# Edits to a minibinder against a DUF7448 domain-containing protein

The starting design was a 63-residue minibinder that laid its second strand alongside a strand near the C-terminus of its target, a DUF7448 domain-containing protein. All structures and binding effects described here were computed from predicted interfaces, not measured.

Starting design: RMTPEDLERFAASARRTLKREGFASEISAKLNERTNTAMFNFRGDTRAPAIVRDLFRRFKAKR

Target: MSYWGIAKERIIGKKVLAIYMDDQYLILETDQGTVGFGVQGDCCSWSYFYDIYGADKLLANGPVIEVNEIDLSDQNHDQDYESIQVYGYEFVTENPIWGEQTTIVSFRNSSNGYYGGWMYNLLNPEKVDVGRLQFVTGEYHYVEKAS

Predicted starting complex, target first:
Amino acid sequence: MSYWGIAKERIIGKKVLAIYMDDQYLILETDQGTVGFGVQGDCCSWSYFYDIYGADKLLANGPVIEVNEIDLSDQNHDQDYESIQVYGYEFVTENPIWGEQTTIVSFRNSSNGYYGGWMYNLLNPEKVDVGRLQFVTGEYHYVEKAS
Amino acid sequence: RMTPEDLERFAASARRTLKREGFASEISAKLNERTNTAMFNFRGDTRAPAIVRDLFRRFKAKR
Repeated sequence: MSYWGIAKERIIGKKVLAIYMDDQYLILETDQGTVGFGVQGDCCSWSYFYDIYGADKLLANGPVIEVNEIDLSDQNHDQDYESIQVYGYEFVTENPIWGEQTTIVSFRNSSNGYYGGWMYNLLNPEKVDVGRLQFVTGEYHYVEKAS
Repeated sequence: RMTPEDLERFAASARRTLKREGFASEISAKLNERTNTAMFNFRGDTRAPAIVRDLFRRFKAKR
């Protein structure tokens, strides 16, 4: 059995100090080491990270208390002869004033219509060269094909 | 086949448009050359991402 998806225990209880992201990698530097994620599509498809909403919340608040896969399939669509499936994960943190706040990471899978994608834990996230990724600090970040 | 120079030109243009229209927003852009993907980060007015996304779509269409 393939272990597609993420191991939540690798991030729960850790305070996120820095976020780096591109279309292939999401790297979280934490007070307890580096945690990283990739995305992968099924045969003949391509998965890519798309956006983060609320990254500033993840950076400002305490340790991650929950990670949940969320259903974004209502955003599925076709674009330029490709079938686009939309997926997401939410990270929940606690703010001492505002209570629980969420940060949403989305990724997409592009295919001819019959394939999906998934997010997974990187085995060696510290080996990813974060200098090639975007340092994420604001409220919103997104990735788009340049062509 | 977008170059870093093309993306920098776009970002400068987008910043001018946001300023002209009165949006208090900061944007940064970086190109992943291996995958030919643009990465945008936003701080400030929450309407800016939709505006920049529309401008970028038009910019790509003209290349």

Binder residues N36, A38, F40 and F42 paired backbone to backbone with the target stretch from E139 to A146. On one side, the binder's first strand reached target D22, D23 and the segment from G131 to Q134. On the other, its second helix covered target Y140, Y142 and E144. Below, residues belong to the binder unless identified as the target's.

## Step 1: T37F

With T37F in place, the binder was predicted to outbind the starting design. On the pairing strand, threonine had touched target D23 and V143. Phenylalanine kept those contacts and also reached target Y48, E144 and K145, suggesting that the ring covered surface the smaller side chain had left open. Although R34 lost its hydrogen bond to target Q24, this variant became the current lead.

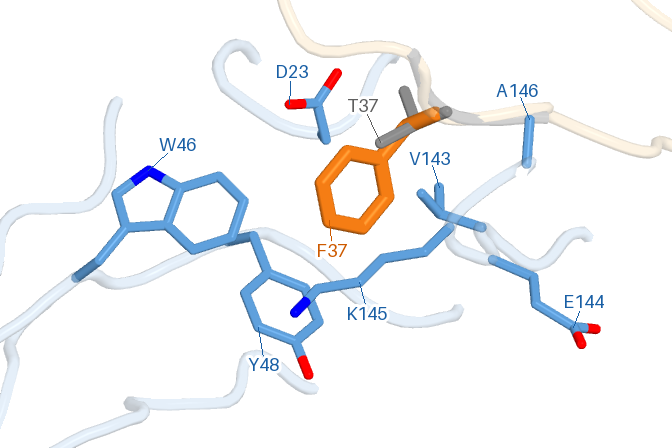
T37F near target D23, Y48 and V143, with the old side chain in gray, the new one in orange and target residues in blue. Dashes in these pictures mark polar contacts in a single prediction; a bond that most other predictions lack is treated as absent in the text.

## Step 2: M2F, F37T and N41V

Binding was evaluated for M2F, F37T and N41V, which together hurt predicted binding badly. The variant could not be placed reliably on the target. In the current lead, M2 touched target A146, and N41 hydrogen-bonded to the backbone of target T137, which a valine side chain cannot do. Giving up the F37 ring probably contributed too, and none of the edits was kept.

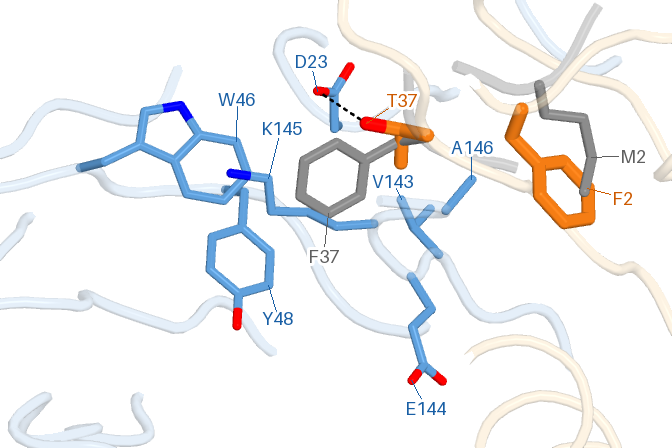
F37T and M2F, with target D23, Y48 and V143 through A146.

## Step 3: F56L

The F56L variant was predicted to bind less strongly than the current lead. From the second helix, phenylalanine had rested against target E144 and A146, whereas leucine reached only E144. Leucine is also hydrophobic, so the ring's breadth and reach seemed to be what mattered. F56 was retained.

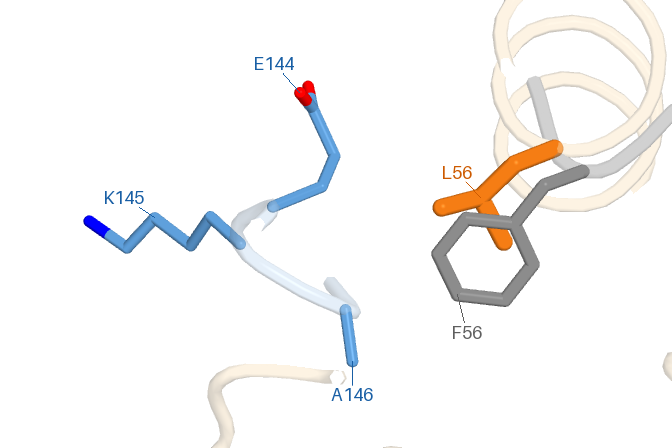
F56L beside target E144, K145 and A146.

## Step 4: N32K and R43N

Modeling suggested that, upon N32K and R43N, the binder lost much of its affinity, and both were dropped. N32, on the first strand, had hydrogen-bonded to target D22 and D23, while R43, on the second, lay against target G138. Lysine might seem a natural partner for aspartates, but it may have been too long to reproduce the amide's geometry. With no dependable bound structure, the cause remained uncertain.

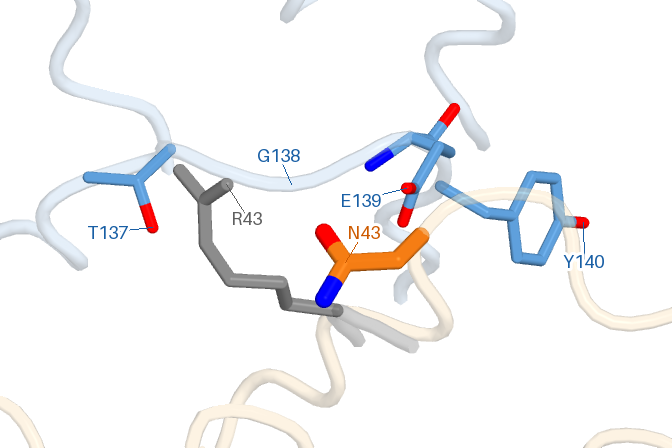
R43N near target T137 through Y140, with the variant overlaid on the current lead's pose.

## Step 5: F40Q, G44Y and R57K

With F40Q, G44Y and R57K in place, the binder was predicted to fall far short of the current lead. No clear binding mode emerged. The edits removed the F40 ring from target Y142, added bulk to a loop glycine whose backbone bonded to target E139, and shortened a side chain that formed a salt bridge with target E144. Any of these could have mattered, and all were discarded.

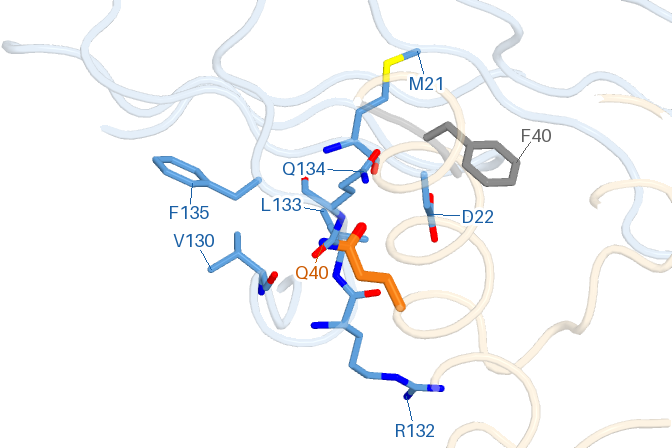
F40Q superimposed on the current lead's pose, with target residues including D22, L133 and Q134.

## Step 6: R34W

Evaluated alone, R34W sharply reduced predicted binding and was rejected. This loop arginine sat close to target R132, so removing its positive charge might have been expected to relieve repulsion. Instead, the binder's position became uncertain. A bulky indole may have suited the loop poorly, but the earlier contacts did not explain the loss.

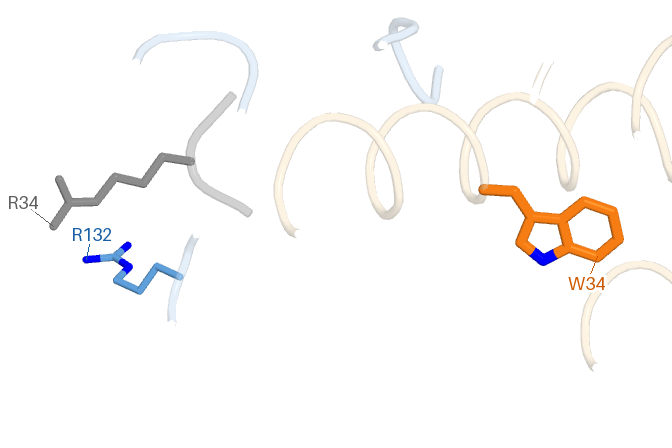
R34W and target R132, with the variant laid over the current lead's pose.

## Step 7: F40H

The F40H variant was computed to bind far less strongly than the current lead, which stayed in place. F40 lay in the middle of the pairing strand, bonding to target Y142 through the backbone and also packing against it. Histidine retains a ring but is smaller and more polar. The absence of a convincing complex suggested that this position needed a larger nonpolar surface.

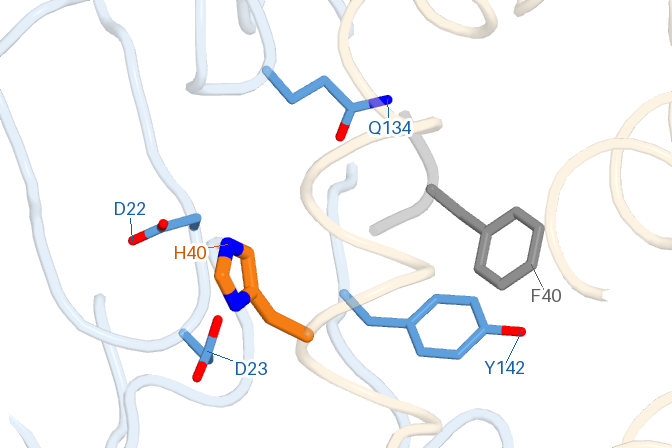
F40H overlaid on the current lead's pose, with target D22, D23, Q134 and Y142.

## Step 8: S28Q and A38H

Modeling suggested that S28Q and A38H cost the binder a large part of its affinity. S28, on the first strand, had hydrogen-bonded to target Q134, and A38 had paired with the backbone of target E144. Enlarging these small residues may have crowded the interface, although the variant's placement was too uncertain to show this. Neither edit was carried forward.

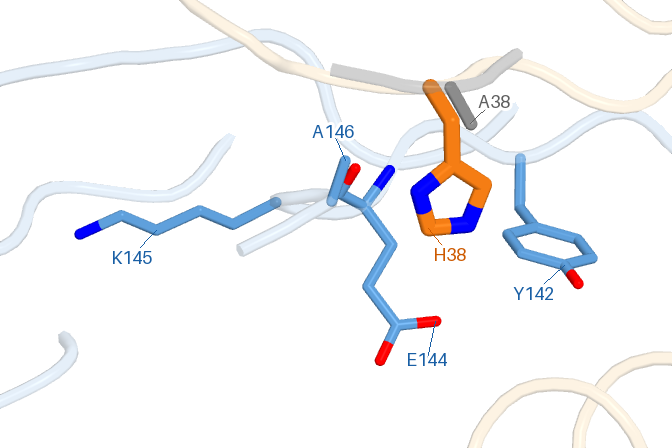
A38H with target Y142, E144, K145 and A146.

## Step 9: K30L and A38Q

Carrying K30L and A38Q, the binder was predicted to underperform the current lead by a wide margin. K30 had extended from the first strand along target R132 to Q134, hydrogen-bonding to the backbone of target G131 and L133. A leucine side chain cannot donate such bonds, and glutamine again enlarged position 38. Either change could explain why no reliable complex was found, and the pair was set aside.

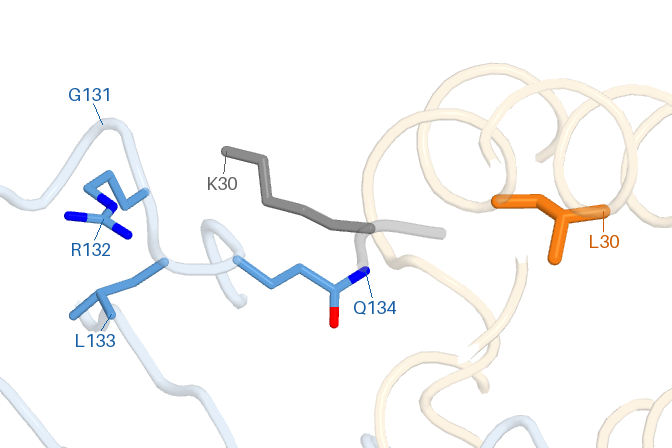
K30L beside target G131 through Q134, shown in the current lead's pose.

## Step 10: M2Y

Binding was evaluated for M2Y, which lowered predicted affinity. Near the binder's N-terminus, methionine had contacted target A146, and tyrosine touched both that residue and target S147. K30 also gained a backbone hydrogen bond to target Q134, and R34 was no longer close to target R132. These seemingly favorable changes did not account for the result, and M2 was kept.

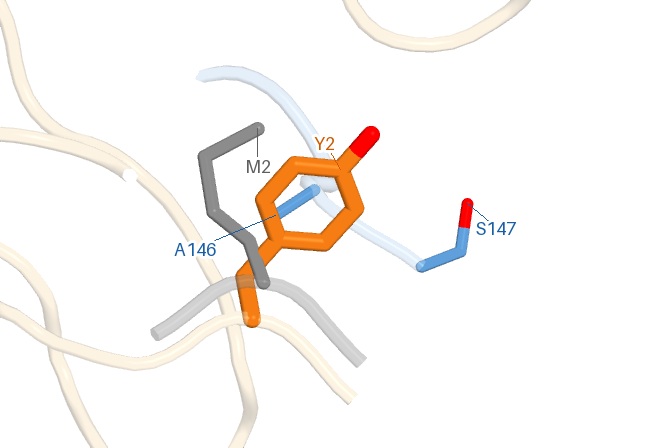
M2Y next to target A146 and S147.

## Step 11: D6E, K30R and M39A

The variant with D6E, K30R and M39A was predicted to bind more weakly than the current lead and was not adopted. Position 6, in the first helix, had no lasting target contact before or after. Arginine at 30 kept the bond to the backbone of target G131 but lost the one to L133. On the pairing strand, alanine at 39 still touched target Q134 but gave up methionine's packing against target D22 and V143, and F40 lost a backbone hydrogen bond to target H141. These losses may have added up, but no single edit could be blamed.

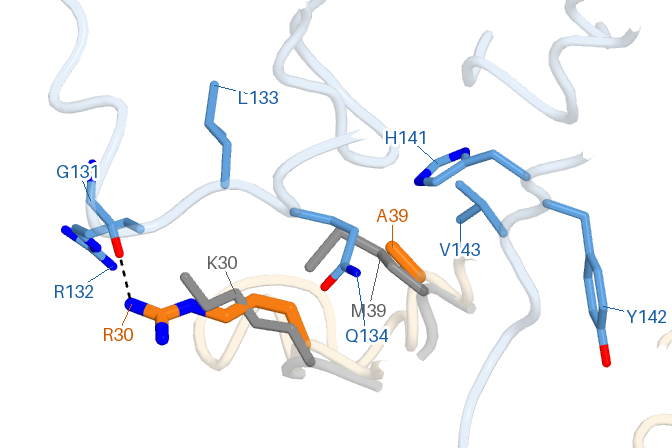
M39A and K30R with target G131 through Q134 and H141 through V143.

## Step 12: K30R, R34M and R43G

Modeling indicated a steep loss of affinity upon K30R, R34M and R43G, leaving the current lead unchanged. The edits replaced the lysine that bonded to the target backbone, the charge near target R132 and the arginine resting on target G138. Glycine may have loosened the end of the strand, but there was no trustworthy bound arrangement to inspect. As with R34W, removing the like charge brought no evident benefit.

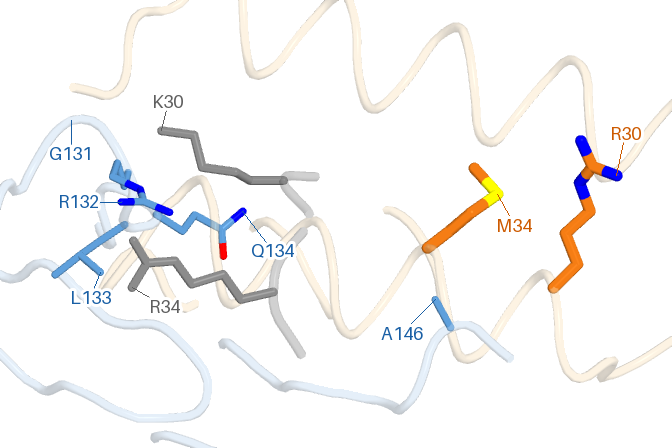
K30R and R34M superimposed on the current lead's pose, with target G131 through Q134 and A146.

## Step 13: D6E, N36Q and R43F

With D6E, N36Q and R43F in place, the binder was expected to bind far more weakly than the current lead, and the set was rejected. D6 had made no consistent target contact, whereas N36 had paired with target A146 and hydrogen-bonded to target S147, and R43 had met target G138. The edits at the two ends of the pairing strand were therefore the likelier causes, but the complex was too poorly defined to tell.

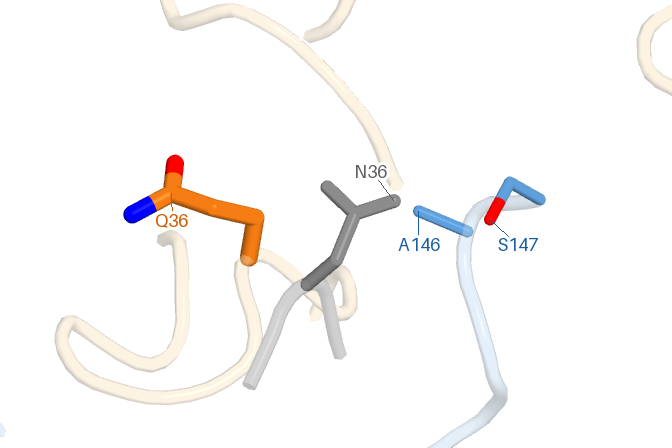
N36Q near target A146 and S147, overlaid on the current lead's pose.

## Step 14: F40T

Binding was evaluated for F40T, which severely weakened it in the prediction and left the binder without a settled position. Threonine generally suits strands and could in principle make the same backbone bonds to target Y142. Taken with the histidine and glutamine variants, this pointed to the phenyl ring itself, whether for packing against the target or for supporting the binder's fold. F40 stayed.

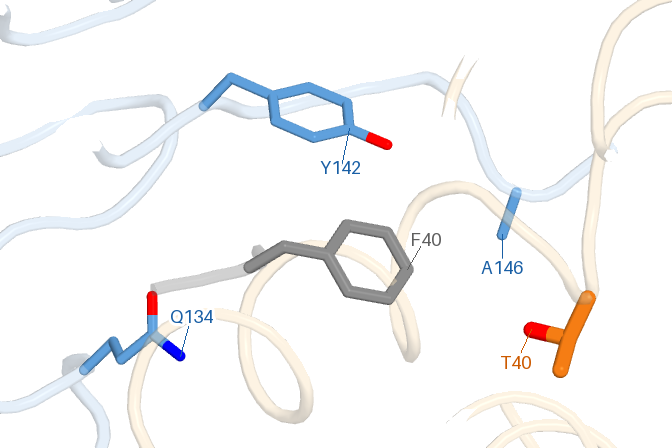
F40T in the current lead's pose, with target Q134, Y142 and A146.

## Step 15: S28T and M39G

The variant with S28T and M39G was predicted to bind far more strongly, and it became the current lead. Threonine preserved serine's hydrogen bonds to target Q134. Methionine had packed against target D22, Q134 and V143, whereas glycine only grazed target Q134 and H141 through V143. N41 gained a hydrogen bond to the backbone of target G138, while K30 lost its bond to target L133.

The contacts did not readily explain so large a gain. The branched threonine may have steadied the first strand, or removing the side chain at 39 may have let the chains settle together more comfortably. Neither edit was tested alone, and alanine at 39 had appeared in a less favorable variant, so smaller was not demonstrably better there.

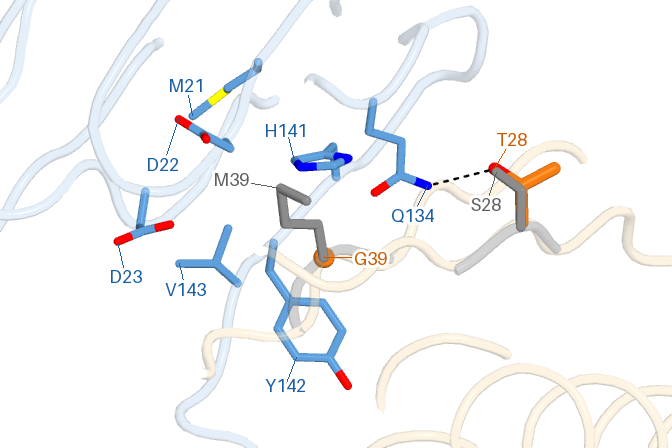
M39G and S28T with target D22, Q134 and H141 through V143.

## Step 16: N32R

Modeling suggested that, upon N32R, the binder lost affinity heavily, and no credible bound structure remained. The edit, which was not kept, replaced the amide that hydrogen-bonded to target D22 and D23. It echoed the earlier lysine variant, this time with no accompanying edit. Size and hydrogen-bond geometry apparently mattered more here than an opposite charge.

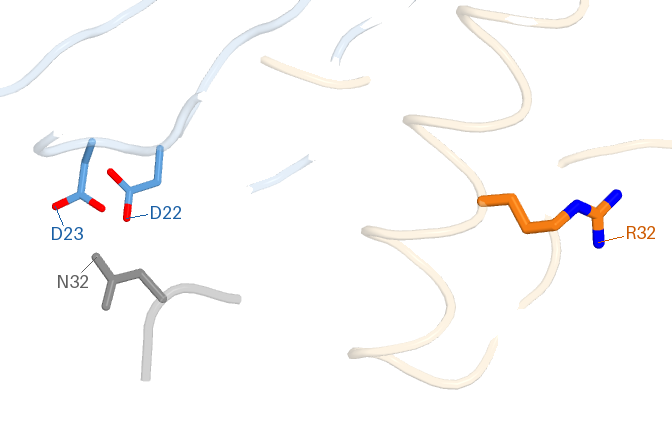
N32R beside target D22 and D23, laid over the current lead's pose.

## Step 17: R1D, N36Q and R43K

With R1D, N36Q and R43K in place, the binder was predicted to outbind the current lead, and all three were kept. Position 1 had no persistent target contact in either form. Glutamine at 36 maintained the backbone pairing with target A146 but lost the bond to target S147, lysine at 43 still lay against target G138, and N41 gained packing against target Q134. These modest changes left the cause unclear. They did show that N36Q, part of the rejected set in step 13, could be tolerated in another setting.

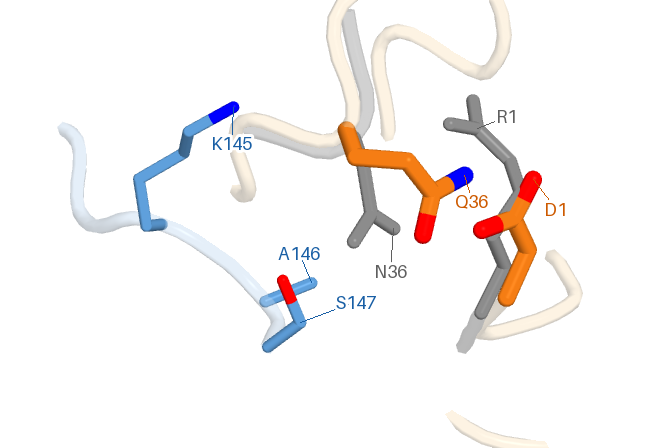
N36Q and R1D with target K145, A146 and S147.

## The design with R1D, S28T, N36Q, T37F, M39G and R43K

The best design overall combined the edits of steps 1, 15 and 17. It was predicted to bind far more strongly than the starting design, and its interface was modeled with confidence.

Final design: DMTPEDLERFAASARRTLKREGFASEITAKLNERTQFAGFNFKGDTRAPAIVRDLFRRFKAKR

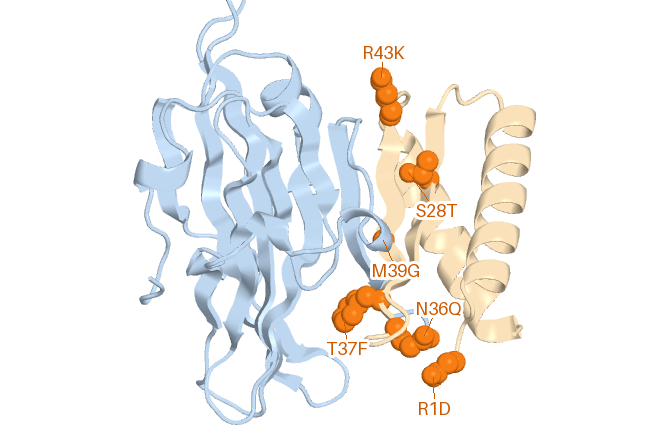
The whole final complex, with the target in pale blue, the binder in pale orange and side chains that differ from the start as orange spheres.

The predictions favored a binder strand, spanning positions 36 to 42, paired with the backbone of target E139 to A146 and supported by aromatic side chains. Phenylalanine was preferred at 37, against target Y48 and V143, at 40, against target Y142, and at 56, against target E144 and A146. F42, P49 and R53 also met target Y140, and K60 formed a salt bridge with target E144, although these positions were never varied.

Beside that strand, the favored designs used compact polar residues, with asparagine at 32 for target D22 and D23 and threonine at 28 for target Q134, the latter tested only together with glycine at 39. They retained lysine at 30 for the target backbone and alanine at 38, and carried arginine or lysine at 43, though alternatives at those positions were tried only in combination.

The predictions argued against smaller or more polar residues at 40, leucine at 56, long positive side chains at 32, and aromatic replacements at 2 or 34. Neither an added contact nor a seemingly better charge match was enough, by itself, to raise predicted affinity.